# Substitutions in a minibinder for uroporphyrin-III methyltransferase

The target is uroporphyrin-III methyltransferase: MNHATSSHPHSATPPGGTAHRVEGAAGPIFLRRVYEDPTPEDGARVLVDRLWPRGVSKERAHLTLWLKDIAPSTELREWFGHDPARWEGFQQRYKAEVAQNPDAMAQLVALARKGPVTLLFGARNTTENEAVVLAQLLQAACHTP

The starting binder: QNAGGAGLRELSPDELDRLARKIARRYLPPESREKFLRGYSVEFLMIAYPMSAEEARAFIAEPDEQ

Every structure and effect on binding described here is computed by a model, not measured.

## Round 1: I to E at position 47, Y to H at position 49

Problem: What do E47 and H49 do for the starting binder?

Solution: They make it less likely to bind, by the model, so the start remains our template, the best design so far. Neither version is placed reliably enough for contacts to explain why.

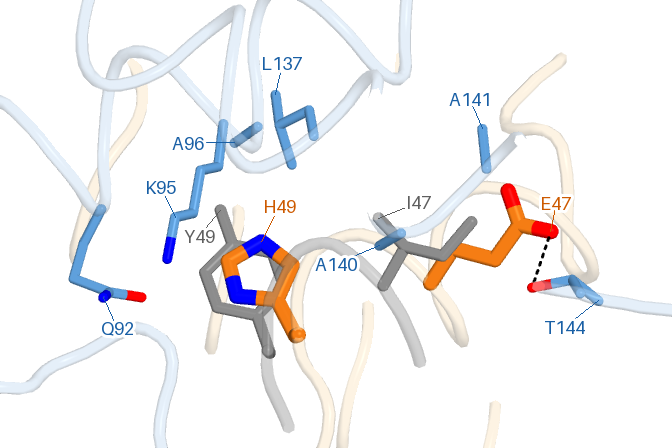
Binder positions 47 and 49 near target K95 and L137, with old side chains gray, new ones orange and target residues blue. Dashes in these pictures mark polar contacts in a single prediction; the text goes by what most predictions agree on, which may be fewer bonds.

## Round 2: L to F at position 28, F to S at position 44

Problem: What if a binder loop gains a ring and helix 3 loses one?

Solution: Predicted binding becomes less likely, and the template stays. Docking remains uncertain, and the two effects cannot be separated.

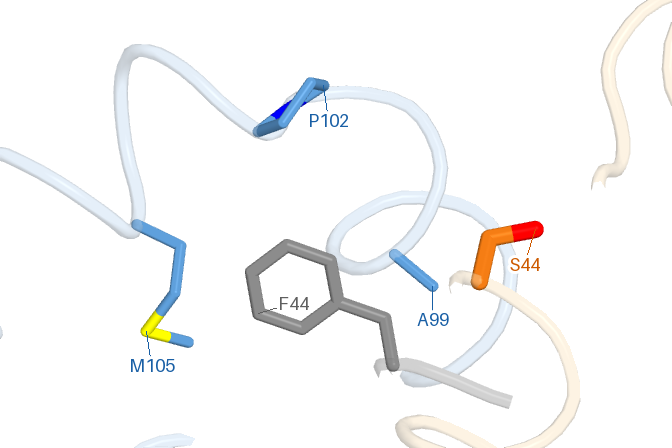
F to S at position 44, with target A99, P102 and M105.

## Round 3: P to R at position 13, I to A at position 47

Problem: How does the binder fare with R13 in helix 1 and A47 in helix 3?

Solution: The model finds it less likely to bind, with no dependable contacts to interpret. Both substitutions are dropped.

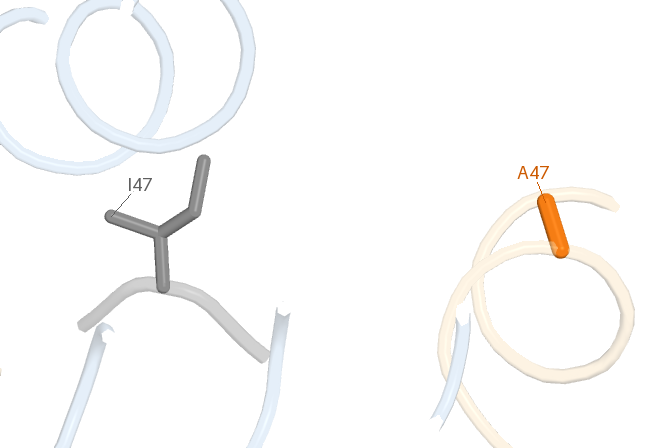
I to A at position 47, with the old binder overlaid on the new pose and no target residue nearby.

## Round 4: G to A at position 5, K to S at position 22

Problem: What comes of A5 in a binder loop and S22 in helix 1?

Solution: This design is more likely to bind, by the model, and becomes the template. It now has a defined placement, but neither new residue touches the target consistently, so their contacts leave the gain unexplained.

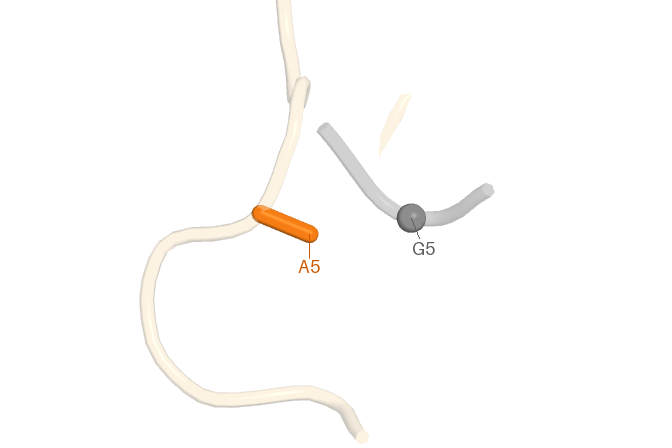
G to A at position 5, with the old binder overlaid on the new pose and no target residue nearby.

## Round 5: Y to H at position 49

Problem: What does H49 do on its own?

Solution: It makes predicted binding far less likely and is discarded. Binder Y49 hydrogen-bonds to the backbone of target Q92 and A96 and rests against K95 and A96. With histidine, placement becomes uncertain, perhaps because the shorter side chain cannot reach those backbone atoms.

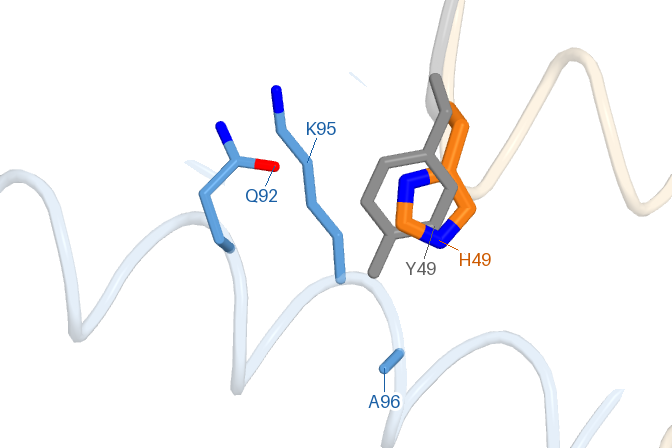
Y to H at position 49, with target Q92, K95 and A96.

## Round 6: E to R at position 43

Problem: What follows from reversing this charge in the binder's helix 3?

Solution: Binding is far more likely, by the model, and R43 joins the template. E43 had no lasting contact, whereas R43 hydrogen-bonds to the backbone of target A141, despite lying near the target's positive R113.

The binder also shifts. Its S41 gains a backbone-to-backbone hydrogen bond with target A99, and its S41 and F44 meet target P102. Binder Y27, F36 and F44 leave target R93, A99 and V98, respectively. The gain may reflect this whole repositioning.

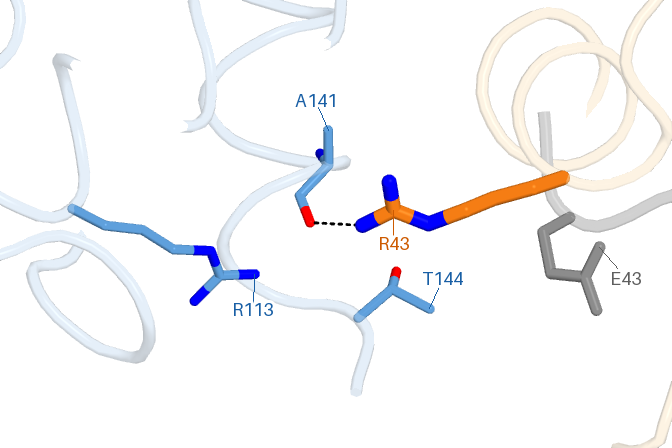
E to R at position 43, with target R113, A141 and T144.

## Round 7: F to V at position 44

Problem: How does a smaller hydrophobic side chain fare here?

Solution: The model rates binding more likely, so V44 is carried forward. It keeps F44's contacts with target A99, P102 and M105 and adds V98, suggesting that compact valine fits this nonpolar patch better.

Binder E31 also moves away from the like charge of target E75. Binder K35 loses target Q100, and R43 loses its bond to target A141, which therefore seems dispensable.

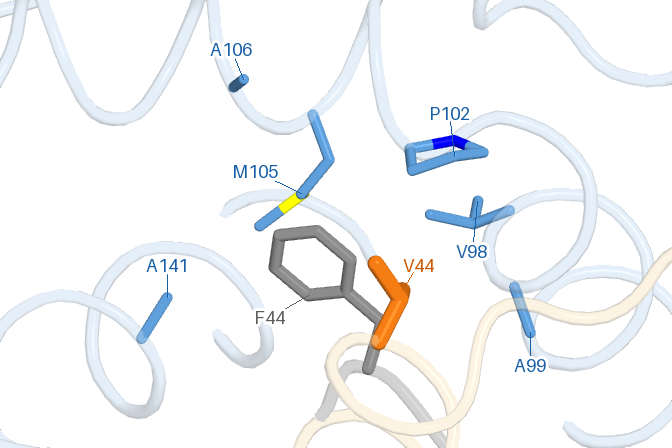
F to V at position 44, with target V98, A99, P102 and M105.

## Round 8: Y to T at position 27

Problem: What happens when threonine replaces this ring in helix 1?

Solution: The variant is far less likely to bind, by the model, and Y27 stays. Tyrosine lies against target Q92, while the threonine version has no reliable placement. Its side chain may be too short to supply that packing.

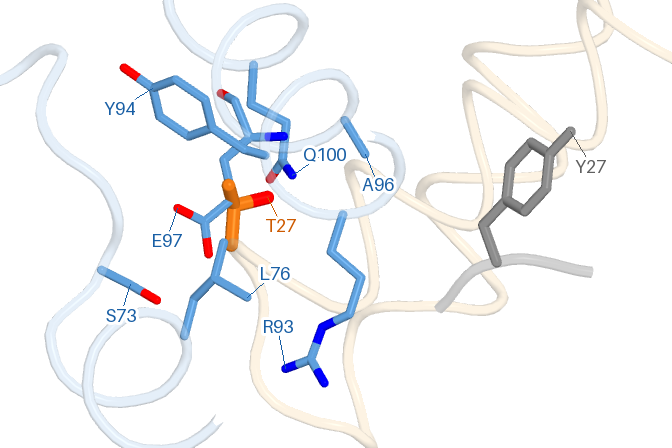
Y to T at position 27, overlaid on the earlier pose, with target R93, Y94 and E97.

## Round 9: G to S at position 39

Problem: What does adding a small side chain to helix 2 do?

Solution: Modelled binding becomes far less likely, so G39 remains. Glycine only grazes target A99 and Q100, yet serine leaves the docking uncertain. There may be little room for a side chain here.

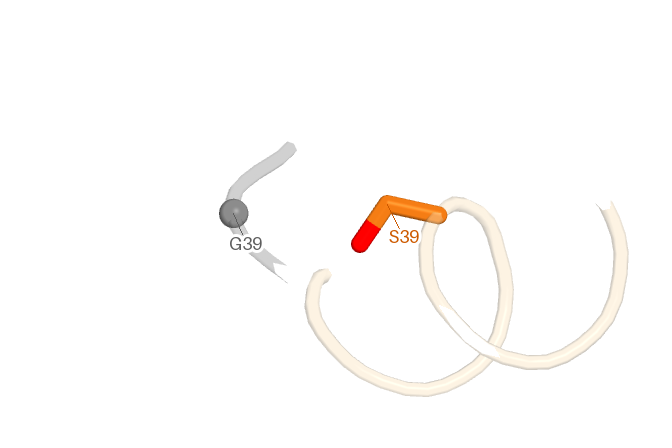
G to S at position 39, overlaid on the earlier pose, with no target residue close enough to draw.

## Round 10: Y to F at position 49

Problem: What if binder Y49 loses only its hydroxyl?

Solution: By the model, binding is far less likely, and the template stands. The hydrogen bonds to target Q92 and A96 vanish, and the binder shifts, putting F49 against target W52 and K58. Binder L28 and P29 lose target R93, and binder F36 loses target Q100. The hydroxyl appears to anchor the pose.

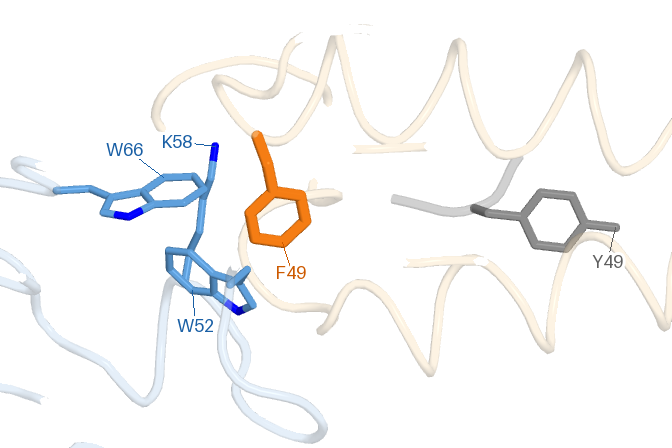
Y to F at position 49, with the old binder overlaid on the new pose near target W52, K58 and W66.

## Round 11: Y to H at position 49

Problem: How does histidine fare in a template carrying R43 and V44?

Solution: The model again finds binding far less likely, and Y49 is retained. Tyrosine's backbone bonds give way to an uncertain placement. Histidine can donate hydrogen bonds, but probably not with the geometry needed here.

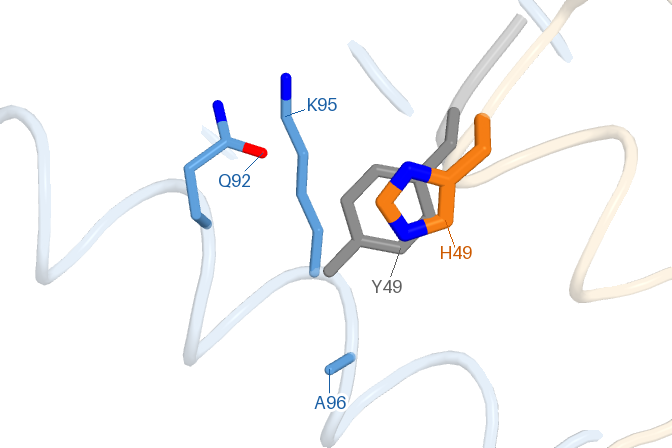
Y to H at position 49, beside target Q92, K95 and A96.

## Round 12: Y to V at position 40, M to R at position 46

Problem: What do V40 in a binder loop and R46 in helix 3 bring?

Solution: Together they make predicted binding far less likely, and neither is kept. V40 touches target A99 as Y40 did, and neither residue at position 46 engages the target steadily. The contacts do not explain the drop.

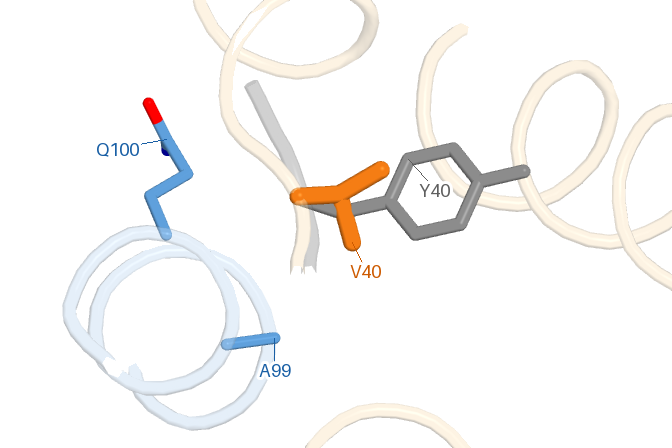
Y to V at position 40, with target A99 and Q100.

## Round 13: Y to G at position 49

Problem: What if this binder side chain is removed altogether?

Solution: The design is far less likely to bind, by the model, and is set aside. No clear docking emerges, plausibly because glycine offers neither tyrosine's hydroxyl nor its packing against target K95 and A96.

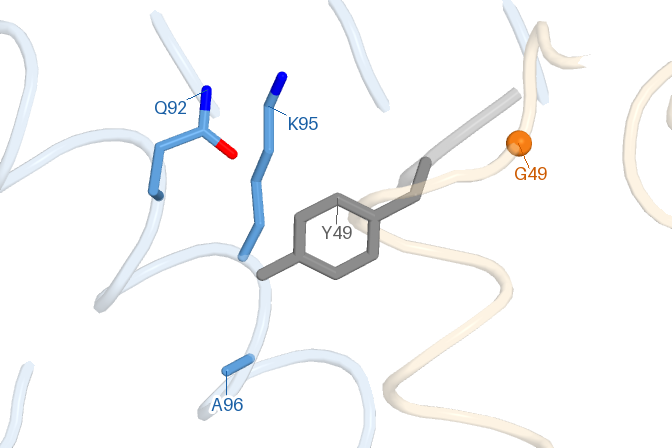
Y to G at position 49, overlaid on the earlier pose, with target Q92, K95 and A96.

## Round 14: A to R at position 48

Problem: How does a long, positive side chain fare at this spot in helix 3?

Solution: Binding is predicted to be far less likely, so A48 stays. Alanine sits against target K95, where arginine could bring both crowding and charge repulsion. The variant cannot be placed reliably.

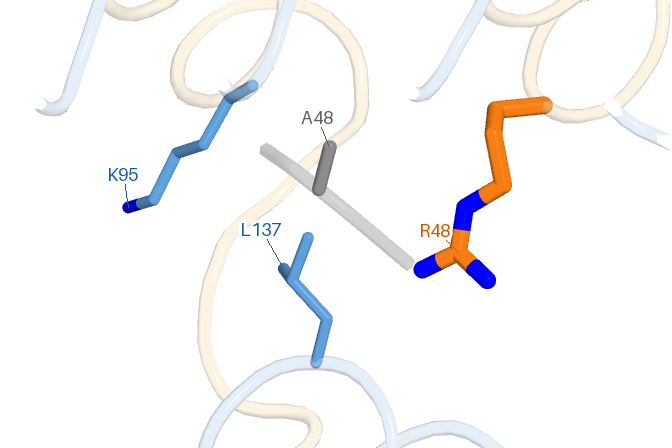
A to R at position 48, overlaid on the earlier pose, with target K95 and L137.

## Round 15: Y to M at position 49

Problem: What does a flexible, nonpolar side chain do here?

Solution: It leaves the binder far less likely to bind, by the model, and is dropped. The pose is unresolved. Methionine might supply packing, but cannot reproduce tyrosine's hydrogen bonds to target Q92 and A96.

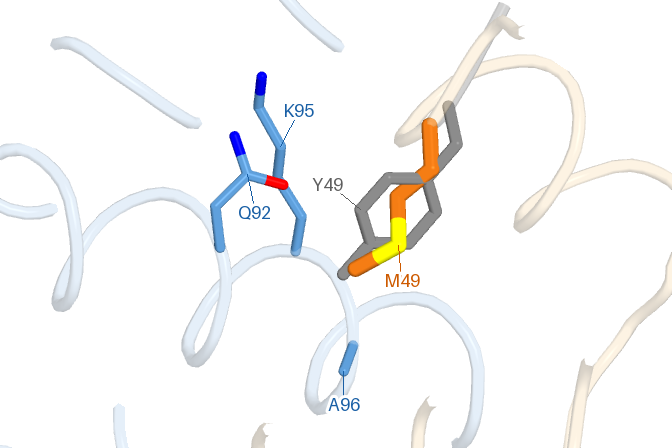
Y to M at position 49, with target Q92, K95 and A96.

## Round 16: L to V at position 45

Problem: What comes of shortening this residue in helix 3?

Solution: The model judges binding less likely, and L45 remains. Both residues just brush target A99, but binder V44 loses target M105 and binder Y49 stops packing against target A96. Leucine may help position its neighbours.

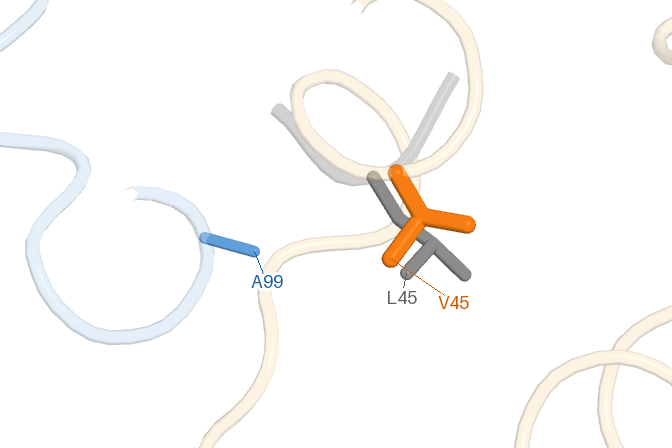
L to V at position 45, with target A99.

## Round 17: P to W at position 29, F to H at position 36

Problem: How does the binder respond to W29 in a loop and H36 in helix 2?

Solution: Predicted binding is far less likely, leaving the template unchanged. P29 rests on target R93, and F36 on target A96 and Q100. The variant docks differently, with neither replacement holding a contact. Either substitution could be responsible.

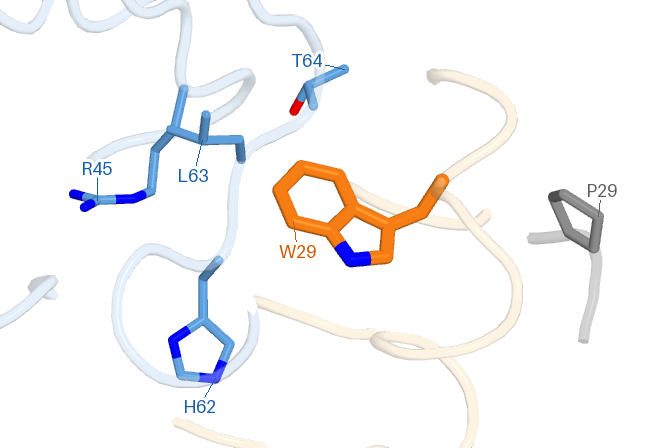
P to W at position 29, with the old binder overlaid on the new pose near target R45, H62, L63 and T64.

## Round 18: F to M at position 36

Problem: What happens when methionine replaces this ring?

Solution: By the model, the variant is far less likely to bind, so F36 stays. Packing against target A96 and Q100 gives way to an unsettled pose, suggesting that this surface prefers a broad, rigid ring.

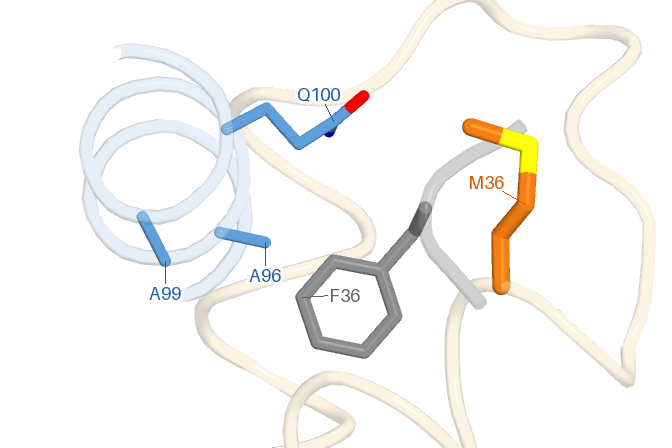
F to M at position 36, overlaid on the earlier pose, with target A96, A99 and Q100.

## The resulting design

The best design comes from round 7 and carries A5, S22, R43 and V44. By the model, it is far more likely to bind than the start, and its interface is predicted with confidence.

Its sequence: QNAGAAGLRELSPDELDRLARSIARRYLPPESREKFLRGYSVRVLMIAYPMSAEEARAFIAEPDEQ

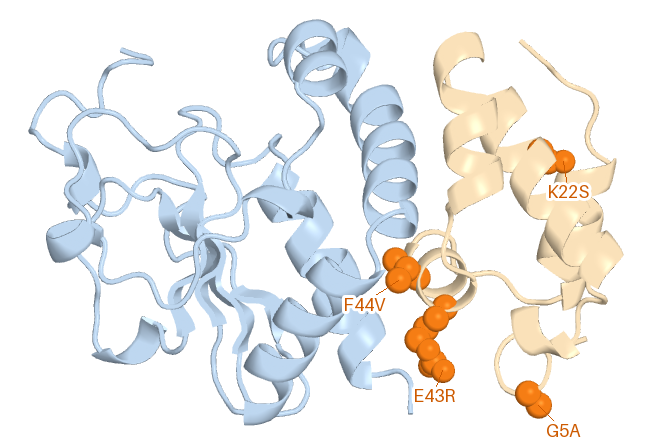
The final complex, with the target pale blue, the binder pale orange and substituted side chains as orange spheres.

## What this target wants

The predictions favor largely nonpolar packing along the target's helical surface from Q92 to M105, secured by hydrogen bonds to its backbone. Binder Y49 appears to need both ring and hydroxyl, since H, F, G and M all fare far worse. Binder S41 bonds through its own backbone to target A99.

Around these anchors, the favored binder has aromatic Y27, F36 and Y40, with L28 and P29 against target R93. Its compact V44 meets target V98, A99, P102 and M105, and its hydrophobic I47 covers target L137 and A141. At binder position 43, arginine is strongly preferred to glutamate.

The predictions argue against enlarging binder G39, putting a bulky positive residue at position 48, shortening L45 or removing the rings at positions 27 and 36.